# Shaping a nanobody against a Vibrionaceae antitoxin protein

The target is an antitoxin Xre/MbcA/ParS-like toxin-binding domain-containing protein from Vibrionaceae, possibly represented here by just one domain.

Target sequence: MNEQLDAEIKSRLMAIFNDEALCDEWLSNSKKPLGGVSPLEALKRADGKAKVLEMIARIETGDFS

Starting nanobody (VHH, 125 residues): EVQLVESGGGLVQPGGSLRLSCAASGFTFRLYIMSWVRQAPGKGLEWIGRISFLGSTTYNPSLKSLVTISRDNSKNTLYLQMNSLRAEDTATYYCAREDLTLDSQGDVYAIMTYWGQGTTVTVSS

Structure prediction before any mutation:
């Protein structure tokens, strides 16, 4: 996992998937809610962390759509 | 070894209430989405509902007025409260652990990888 990745994001994704490779795959794939960029790309932007955390929160509540 | 053990089934009269329990072991319970499913004799599986990591619930619309799912993470236990039971609610009730994974597009979905043995509820006068 990327060493610069926010510790909260890393921890929550590991809790979700319990598999580092799945976490990396999720972080690397394009997401429509992010306008077609990956979570890793979105995190380079000023508002990117908030958007990625919102996606994680939806997964945690069972909202996968 | 993941284990899910349902209990609380039995004979109940129409209009009665019953609370089922599902004791979980072998995994970190609070981190998993859990669900209830039932199977009436001679019929297919019917999804009842799910409860998320944080306690958010989603129910089968046809059963929503009859059931409440809850969890107690300190006791590693999932619950199903059923009210106003009818003969058609006679079934074996299962709890299941939902595991999150990714499809070929990298989008999240859930699969029910582990199931309990079931507990039987009979609603009869």
């Amino acid at each position: 996992m990327n060493e610069q990745l926010d510790a909260e994001i890393k921890s929550r994704l590991m809790a979700i998937f319990n598999d580092e490779a799945l976490c990396d795959e999720w972080l690397s794939n394009s997401k429509k809610p992010l306008g077609g960029v990956s979570p890793l790309e979105a995190l380079k932007r000023a508002d990117g962390k908030a958007k990625v955390l919102e996606m994680i929160a939806r997964i945690e509540t069972g909202d996968f759509s | 070894e993941v284990q899910l053990v349902e209990s609380g089934g039995g004979l109940v009269q129409p209009g009665g209430s019953l609370r089922l329990s599902c004791a979980a072991s072998g995994f970190t319970f609070r981190l998993y989405i859990m669900s209830w499913v039932r199977q009436a004799p001679g019929k297919g599986l019917e999804w009842i509902g799910r409860i998320s990591f944080l306690g958010s619930t989603t129910y089968n619309p046809s059963l929503k007025s009859l059931v409440t799912i809850s969890r107690d993470n300190s006791k590693n236990t999932l619950y199903l409260q059923m009210n106003s039971l009818r003969a058609e609610d006679t079934a074996t009730y299962y709890c299941a652990r939902e595991d999150l994974t990714l499809d070929s597009q990298g989008d999240v979905y859930a699969i029910m990888t582990y199931w309990g043995q079931g507990t039987t509820v009979t609603v009869s006068s």

The target's site combines helical residues, including Ala15 to Phe17, Leu22, Glu25, Trp26 and Ile59 to Thr61, with the loop residues Asn18, Asn29, Lys31, Gly62 and Phe64. The nanobody meets it through three binding loops, CDR1, CDR2 and CDR3. Numbering runs sequentially along each chain, without an antibody scheme.

All structures and outcomes here are computed predictions, untested by experiment. Each design is compared with the parent sequence, meaning the best one so far, and every change is in the nanobody.

## 1. p.Phe53Met and p.Gly106Asn

Phe53 in CDR2 rests against target Glu60, while Gly106 in CDR3 hydrogen-bonds through its backbone to target Lys31. With both replaced, predicted binding is essentially unchanged, and the parent sequence stays. The nanobody sits differently, however: Met53 meets target Phe17 and Ile59, and Asn106 hydrogen-bonds to target Arg45 and, through its backbone, Lys51. Similar outcomes can conceal different interfaces.

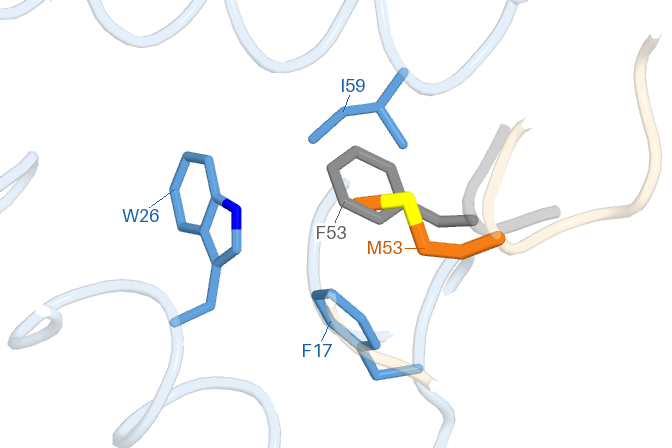
The p.Phe53Met change (old side chain gray, new orange) with target Phe17, Trp26 and Ile59 (blue), the old binder overlaid on the new pose. These views use one predicted model apiece and draw its polar contacts as dashes; the text counts only contacts that most of the models share.

## 2. p.Asp103Phe

Asp103 in CDR3 only grazes target Glu25. Phenylalanine here is expected to hurt greatly, and no reliable bound arrangement emerges. So faint a contact does not explain the loss; the aspartate may instead support the loop's shape.

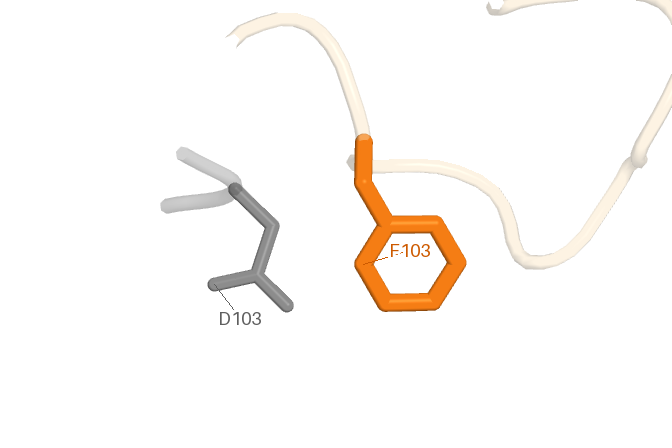
The p.Asp103Phe change, overlaid on the parent's pose.

## 3. p.Gly106Thr

Gly106, whose backbone bonds to target Lys31, now changes alone. Predicted affinity decreases with threonine, and the nanobody cannot be placed with confidence. Glycine allows backbone angles that a branched residue disfavors, which this loop may need in its original position.

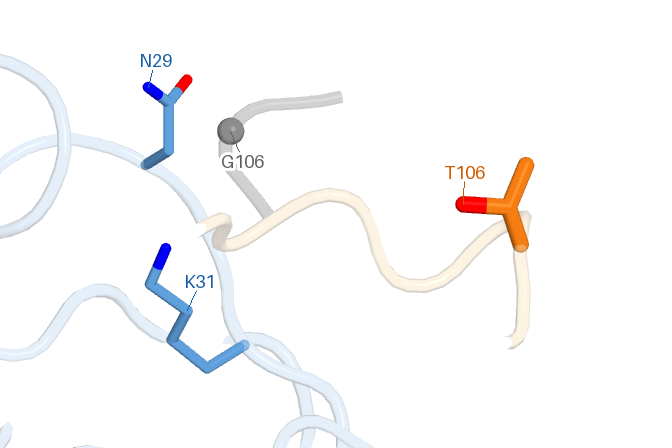
The p.Gly106Thr change on the parent's pose, beside target Asn29 and Lys31.

## 4. p.Gly106Leu

The same glycine facing target Lys31 becomes leucine. Predicted binding is reduced, again without a dependable pose. Since both a polar and a hydrophobic replacement fare poorly, the likely issue is space or backbone freedom.

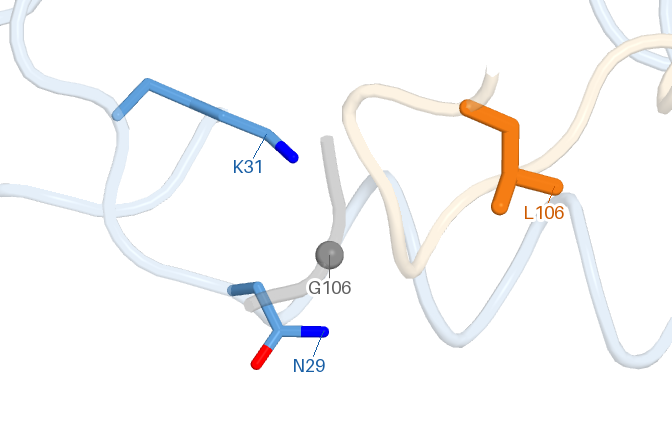
The p.Gly106Leu change on the parent's pose, beside target Asn29 and Lys31.

## 5. p.Ile33Thr and p.Arg50Leu

Ile33 in CDR1 lies against target Phe64, and Arg50 in CDR2 brushes target Gly62 and Phe64. Replacing both sharply decreases predicted affinity and leaves the binding geometry uncertain. Threonine may cover the aromatic ring poorly, or arginine may have a structural role, but the two effects cannot be separated.

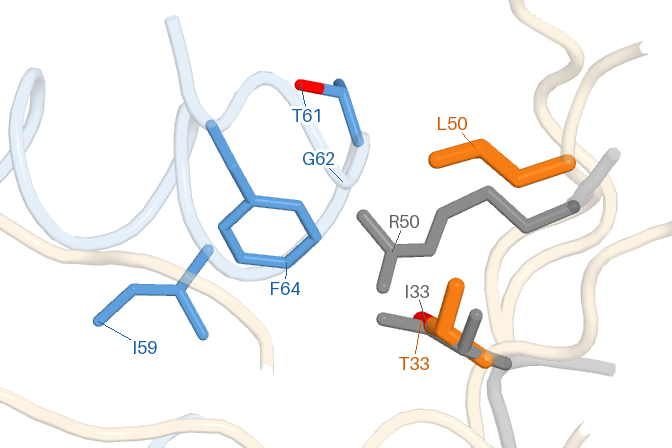
The p.Ile33Thr and p.Arg50Leu changes with target Ile59, Thr61, Gly62 and Phe64.

## 6. p.Ser56Val

Ser56 in CDR2 sits against target Thr61. Valine is expected to help, and it enters the parent sequence. Val56 keeps the Thr61 contact, while nearby nanobody Leu54 now leans on target Glu60. Valine's methyl groups probably suit the nonpolar part of threonine better than serine's hydroxyl does.

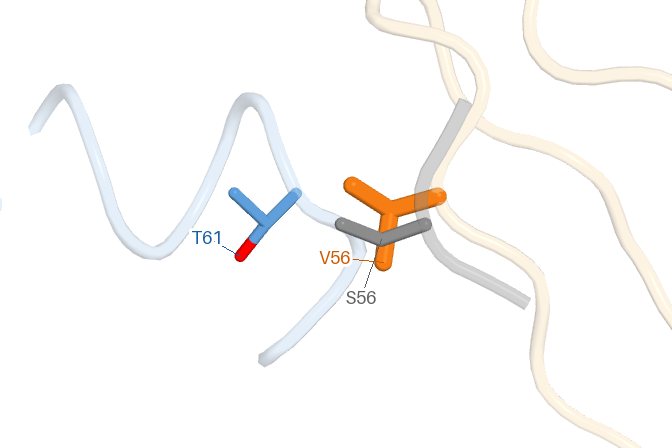
The p.Ser56Val change beside target Thr61.

## 7. p.Val56Thr

Val56, in contact with target Thr61, becomes threonine. Predicted binding is reduced, and the new side chain hardly reaches Thr61. Threonine has nearly valine's shape, with a hydroxyl replacing one methyl, so the comparison suggests that nonpolar character matters here.

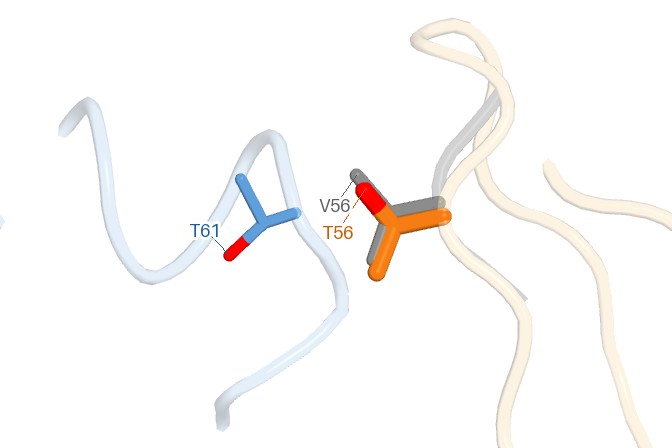
The p.Val56Thr change beside target Thr61.

## 8. p.Ile33Leu

Ile33, which touches target Phe64, becomes its isomer leucine. Predicted affinity increases, and the parent sequence now carries Leu33 with Val56. The partner is still Phe64. Moving the branch one carbon outward may let the same hydrophobic bulk fit the ring more comfortably.

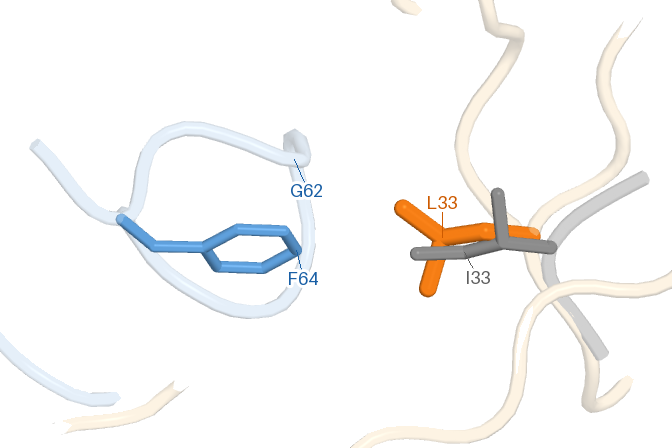
The p.Ile33Leu change with target Gly62 and Phe64.

## 9. p.Leu100Val and p.Gly106Gln

Leu100 in CDR3 nestles among target Ile16, Phe17 and Phe64, and Gly106 makes its backbone bond to target Lys31. Together these changes are expected to hurt.

Val100 keeps the same partners, and Gln106 touches and hydrogen-bonds to target Glu25 and Asn29 in place of the Lys31 bond. Nanobody Ala110 gains contact with target Phe64, while nanobody Val108 loses target Phe17. The new bonds may not repay looser hydrophobic packing, though either change could be responsible.

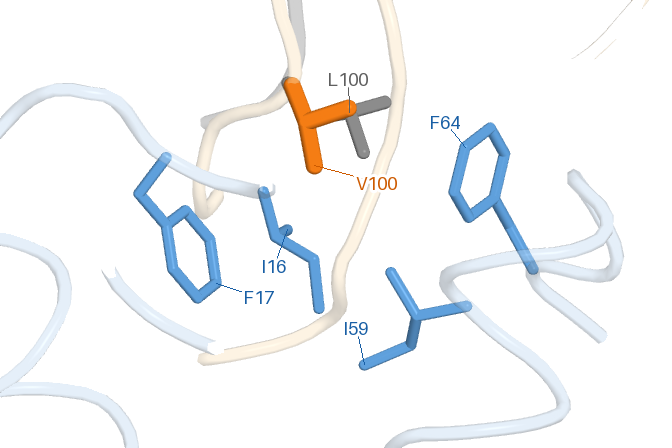
The p.Leu100Val change among target Ile16, Phe17, Ile59 and Phe64.

## 10. p.Ala110Phe

In the parent sequence, Ala110 of CDR3 makes only glancing contact with target Phe64. With phenylalanine, predicted binding is greatly reduced, and no trustworthy pose is found. Aromatic rings often pair well, but there is probably too little room for another here.

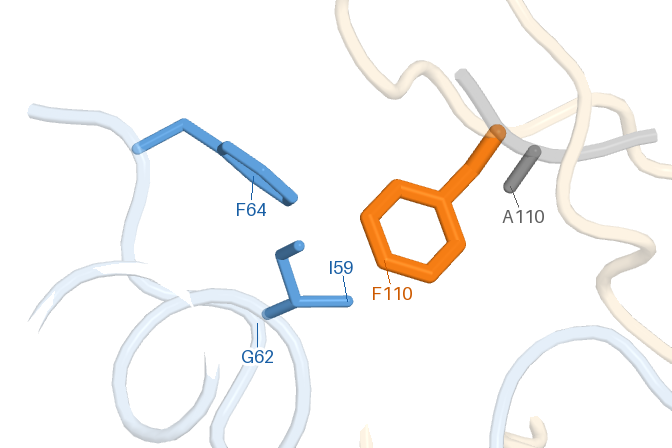
The p.Ala110Phe change with target Ile59, Gly62 and Phe64.

## 11. p.Glu98Asp and p.Gln105Gly

Within CDR3, Glu98 has no consistent target contact and Gln105 just reaches target Asn29. Predicted affinity decreases steeply when both change, and the nanobody's placement becomes unclear. Direct contacts do not account for this. A shorter acid or an extra flexible glycine might disturb the loop's conformation.

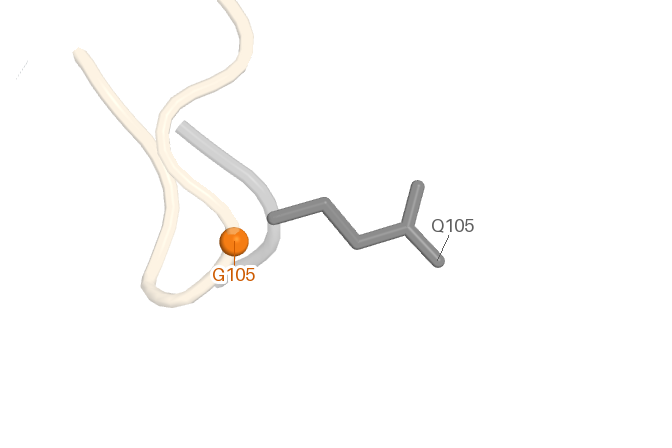
The p.Gln105Gly change, overlaid on the parent's pose.

## 12. p.Val56Ser

Val56, against target Thr61, returns to serine, this time with Leu33 present. The reversal is expected to hurt. Ser56 still touches Thr61, suggesting that the chemistry of a contact matters beyond its mere presence.

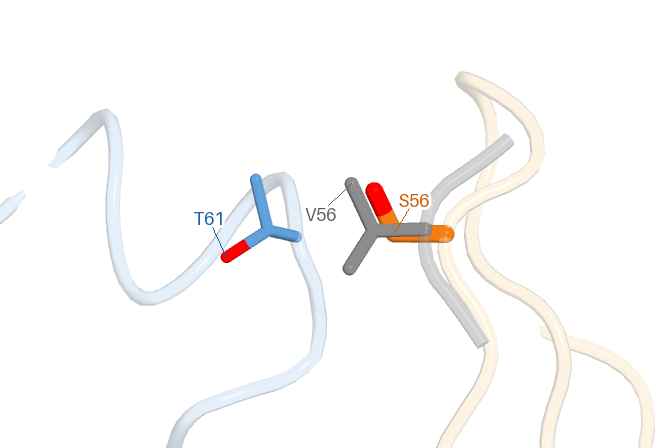
The p.Val56Ser change beside target Thr61.

## 13. p.Leu100Met

Leu100, amid target Ile16, Phe17 and Phe64, becomes the longer, unbranched methionine. Predicted binding is reduced. Met100 nevertheless retains those partners and adds target Ile59, and nanobody Ala110 settles against Phe64. The wider contacts do not explain the result; leucine may fit more snugly or lose less freedom on binding.

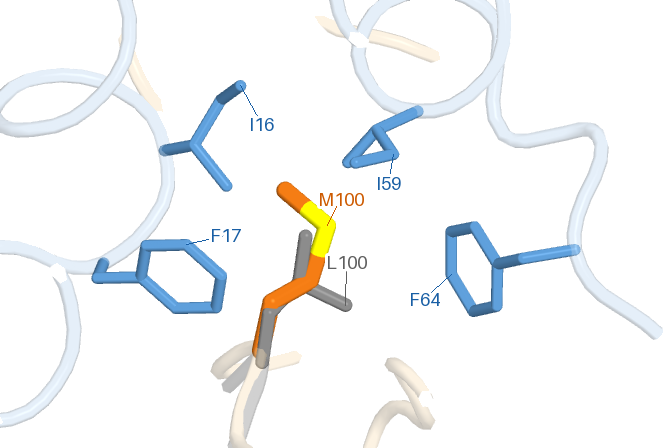
The p.Leu100Met change among target Ile16, Phe17, Ile59 and Phe64.

## 14. p.Val56Thr

Threonine again replaces the valine facing target Thr61, now alongside Leu33. Predicted affinity decreases substantially, a larger setback than in design 7. Thr56 keeps the Thr61 contact, so the size of the drop is unexplained, although its direction fits a preference for a nonpolar side chain.

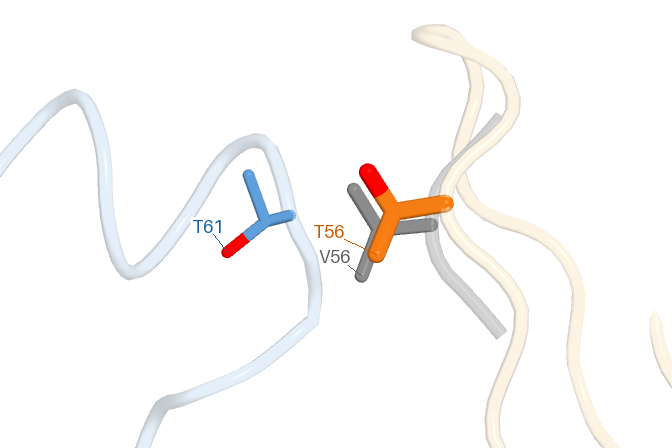
The p.Val56Thr change next to target Thr61.

## 15. p.Gly106Leu

Leucine again replaces the glycine bonded to target Lys31, now with Leu33 and Val56 in place. This is expected to hurt severely, and the complex has no convincing arrangement. The gains in CDR1 and CDR2 apparently do not relax the constraint on this part of CDR3.

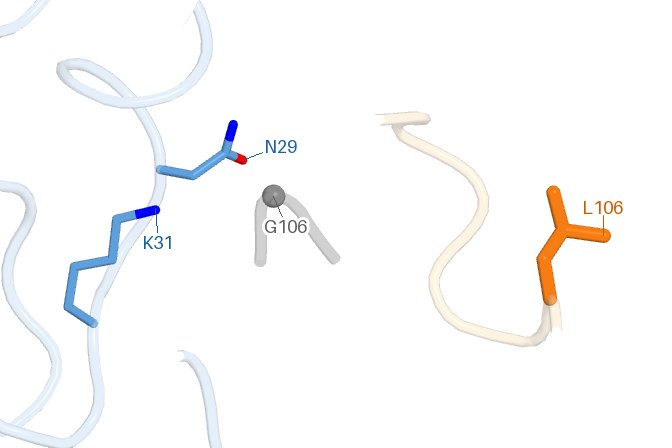
The p.Gly106Leu change on the parent's pose, near target Asn29 and Lys31.

## 16. p.Leu31Asn and p.Phe53Met

Leu31 in CDR1 skims target Ala15, and Phe53 in the current parent sequence contacts target Ile16 and Glu60. Predicted binding is greatly improved, and both changes are carried forward.

Asn31 now rests against Ala15, while Met53 keeps Glu60 but not Ile16. A polar residue at the edge and a more pliable one at position 53 may let the loops seat better. Neither earns the credit alone, since the other design containing Met53 also alters Gly106 and adopts another pose.

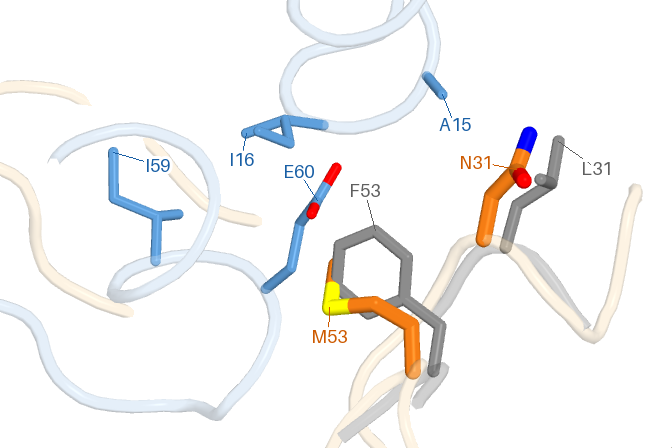
The p.Leu31Asn and p.Phe53Met changes with target Ala15, Ile16, Ile59 and Glu60.

## 17. p.Ser52Asn

Ser52 in CDR2 hydrogen-bonds to the backbone of target Glu60 and lies against Thr61. With asparagine, predicted affinity decreases sharply. Asn52 only brushes target Glu60, Thr61 and Gly62, and nanobody Leu33, Leu54 and Val56 lose their respective contacts with target Phe64, Glu60 and Thr61. Serine's short reach probably allows a close approach on which its neighbors depend.

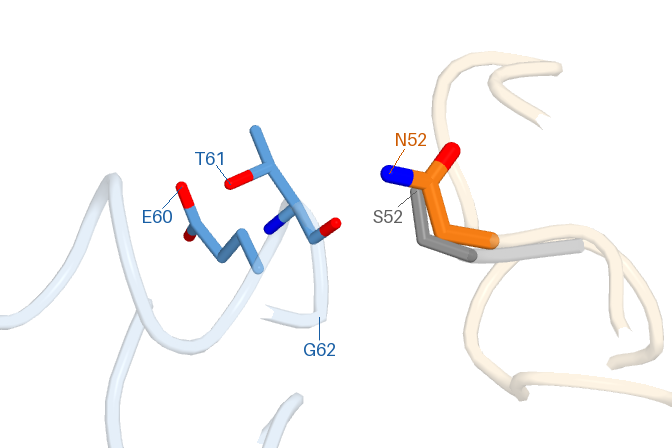
The p.Ser52Asn change with target Glu60, Thr61 and Gly62.

## 18. p.Tyr32Glu and p.Val56Gln

Tyr32 in CDR1 lightly touches target Asn18, and Val56 sits against target Thr61. For this pair, predicted binding is strongly reduced. Glu32 makes no lasting target contact, while Gln56 still meets Thr61. The result fits the poor showing of polar residues at position 56, but trading an aromatic ring for a charge at 32 may also contribute.

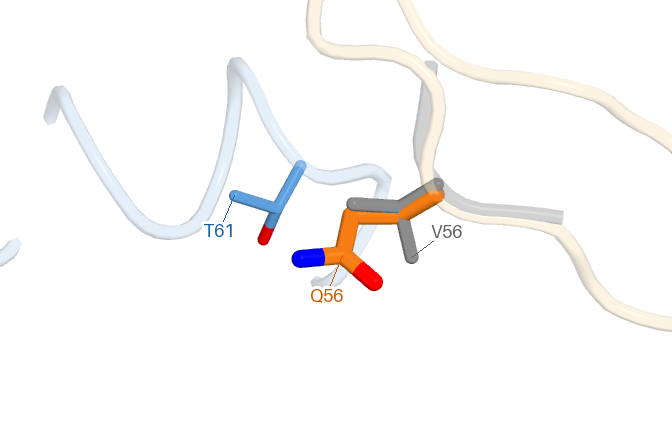
The p.Val56Gln change beside target Thr61.

## What this target wants from a binder

Design 16 is the best overall, combining p.Leu31Asn, p.Ile33Leu, p.Phe53Met and p.Ser56Val. Its predicted binding is greatly improved over the start, and its interface is modelled with confidence.

Final sequence: EVQLVESGGGLVQPGGSLRLSCAASGFTFRNYLMSWVRQAPGKGLEWIGRISMLGVTTYNPSLKSLVTISRDNSKNTLYLQMNSLRAEDTATYYCAREDLTLDSQGDVYAIMTYWGQGTTVTVSS

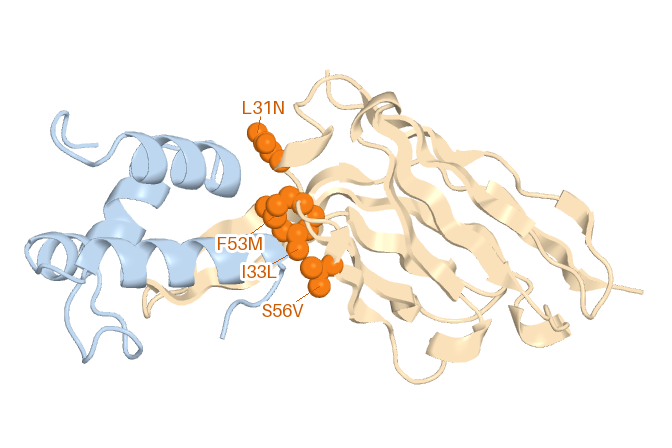
The final complex, with the target pale blue, the nanobody pale orange and side chains that differ from the start as orange spheres.

The predictions favor well-fitted aliphatic side chains over the target's hydrophobic surface. Nanobody Leu100 covers target Ile16, Phe17 and Phe64; Leu102 spans target Phe17, Leu22, Glu25 and Trp26; and Val108 meets target Phe17 and Phe64. The roles of Leu102 and Val108 rest on modelled contacts alone, as neither is varied. At position 33, leucine is preferred to isoleucine against target Phe64.

Around target Glu60 and Thr61, the favored nanobody has a small, hydrogen-bonding serine at 52 and a nonpolar valine at 56, with Met53 and Leu54 lying against Glu60. Asn31, beside target Ala15, is supported only as a pair with Met53. Near target Lys31, glycine at 106 best preserves this pose and its backbone hydrogen bond.

The predictions argue against polar residues at nanobody position 56, asparagine at 52, methionine at 100, threonine or leucine at 106, and phenylalanine at 103 or 110. They also call for care with Tyr32, Arg50, Glu98 and Gln105, which have little or no target contact yet figure in paired changes with large predicted losses. Throughout, they appear to reward close fit and preserved loop shape more than added contacts.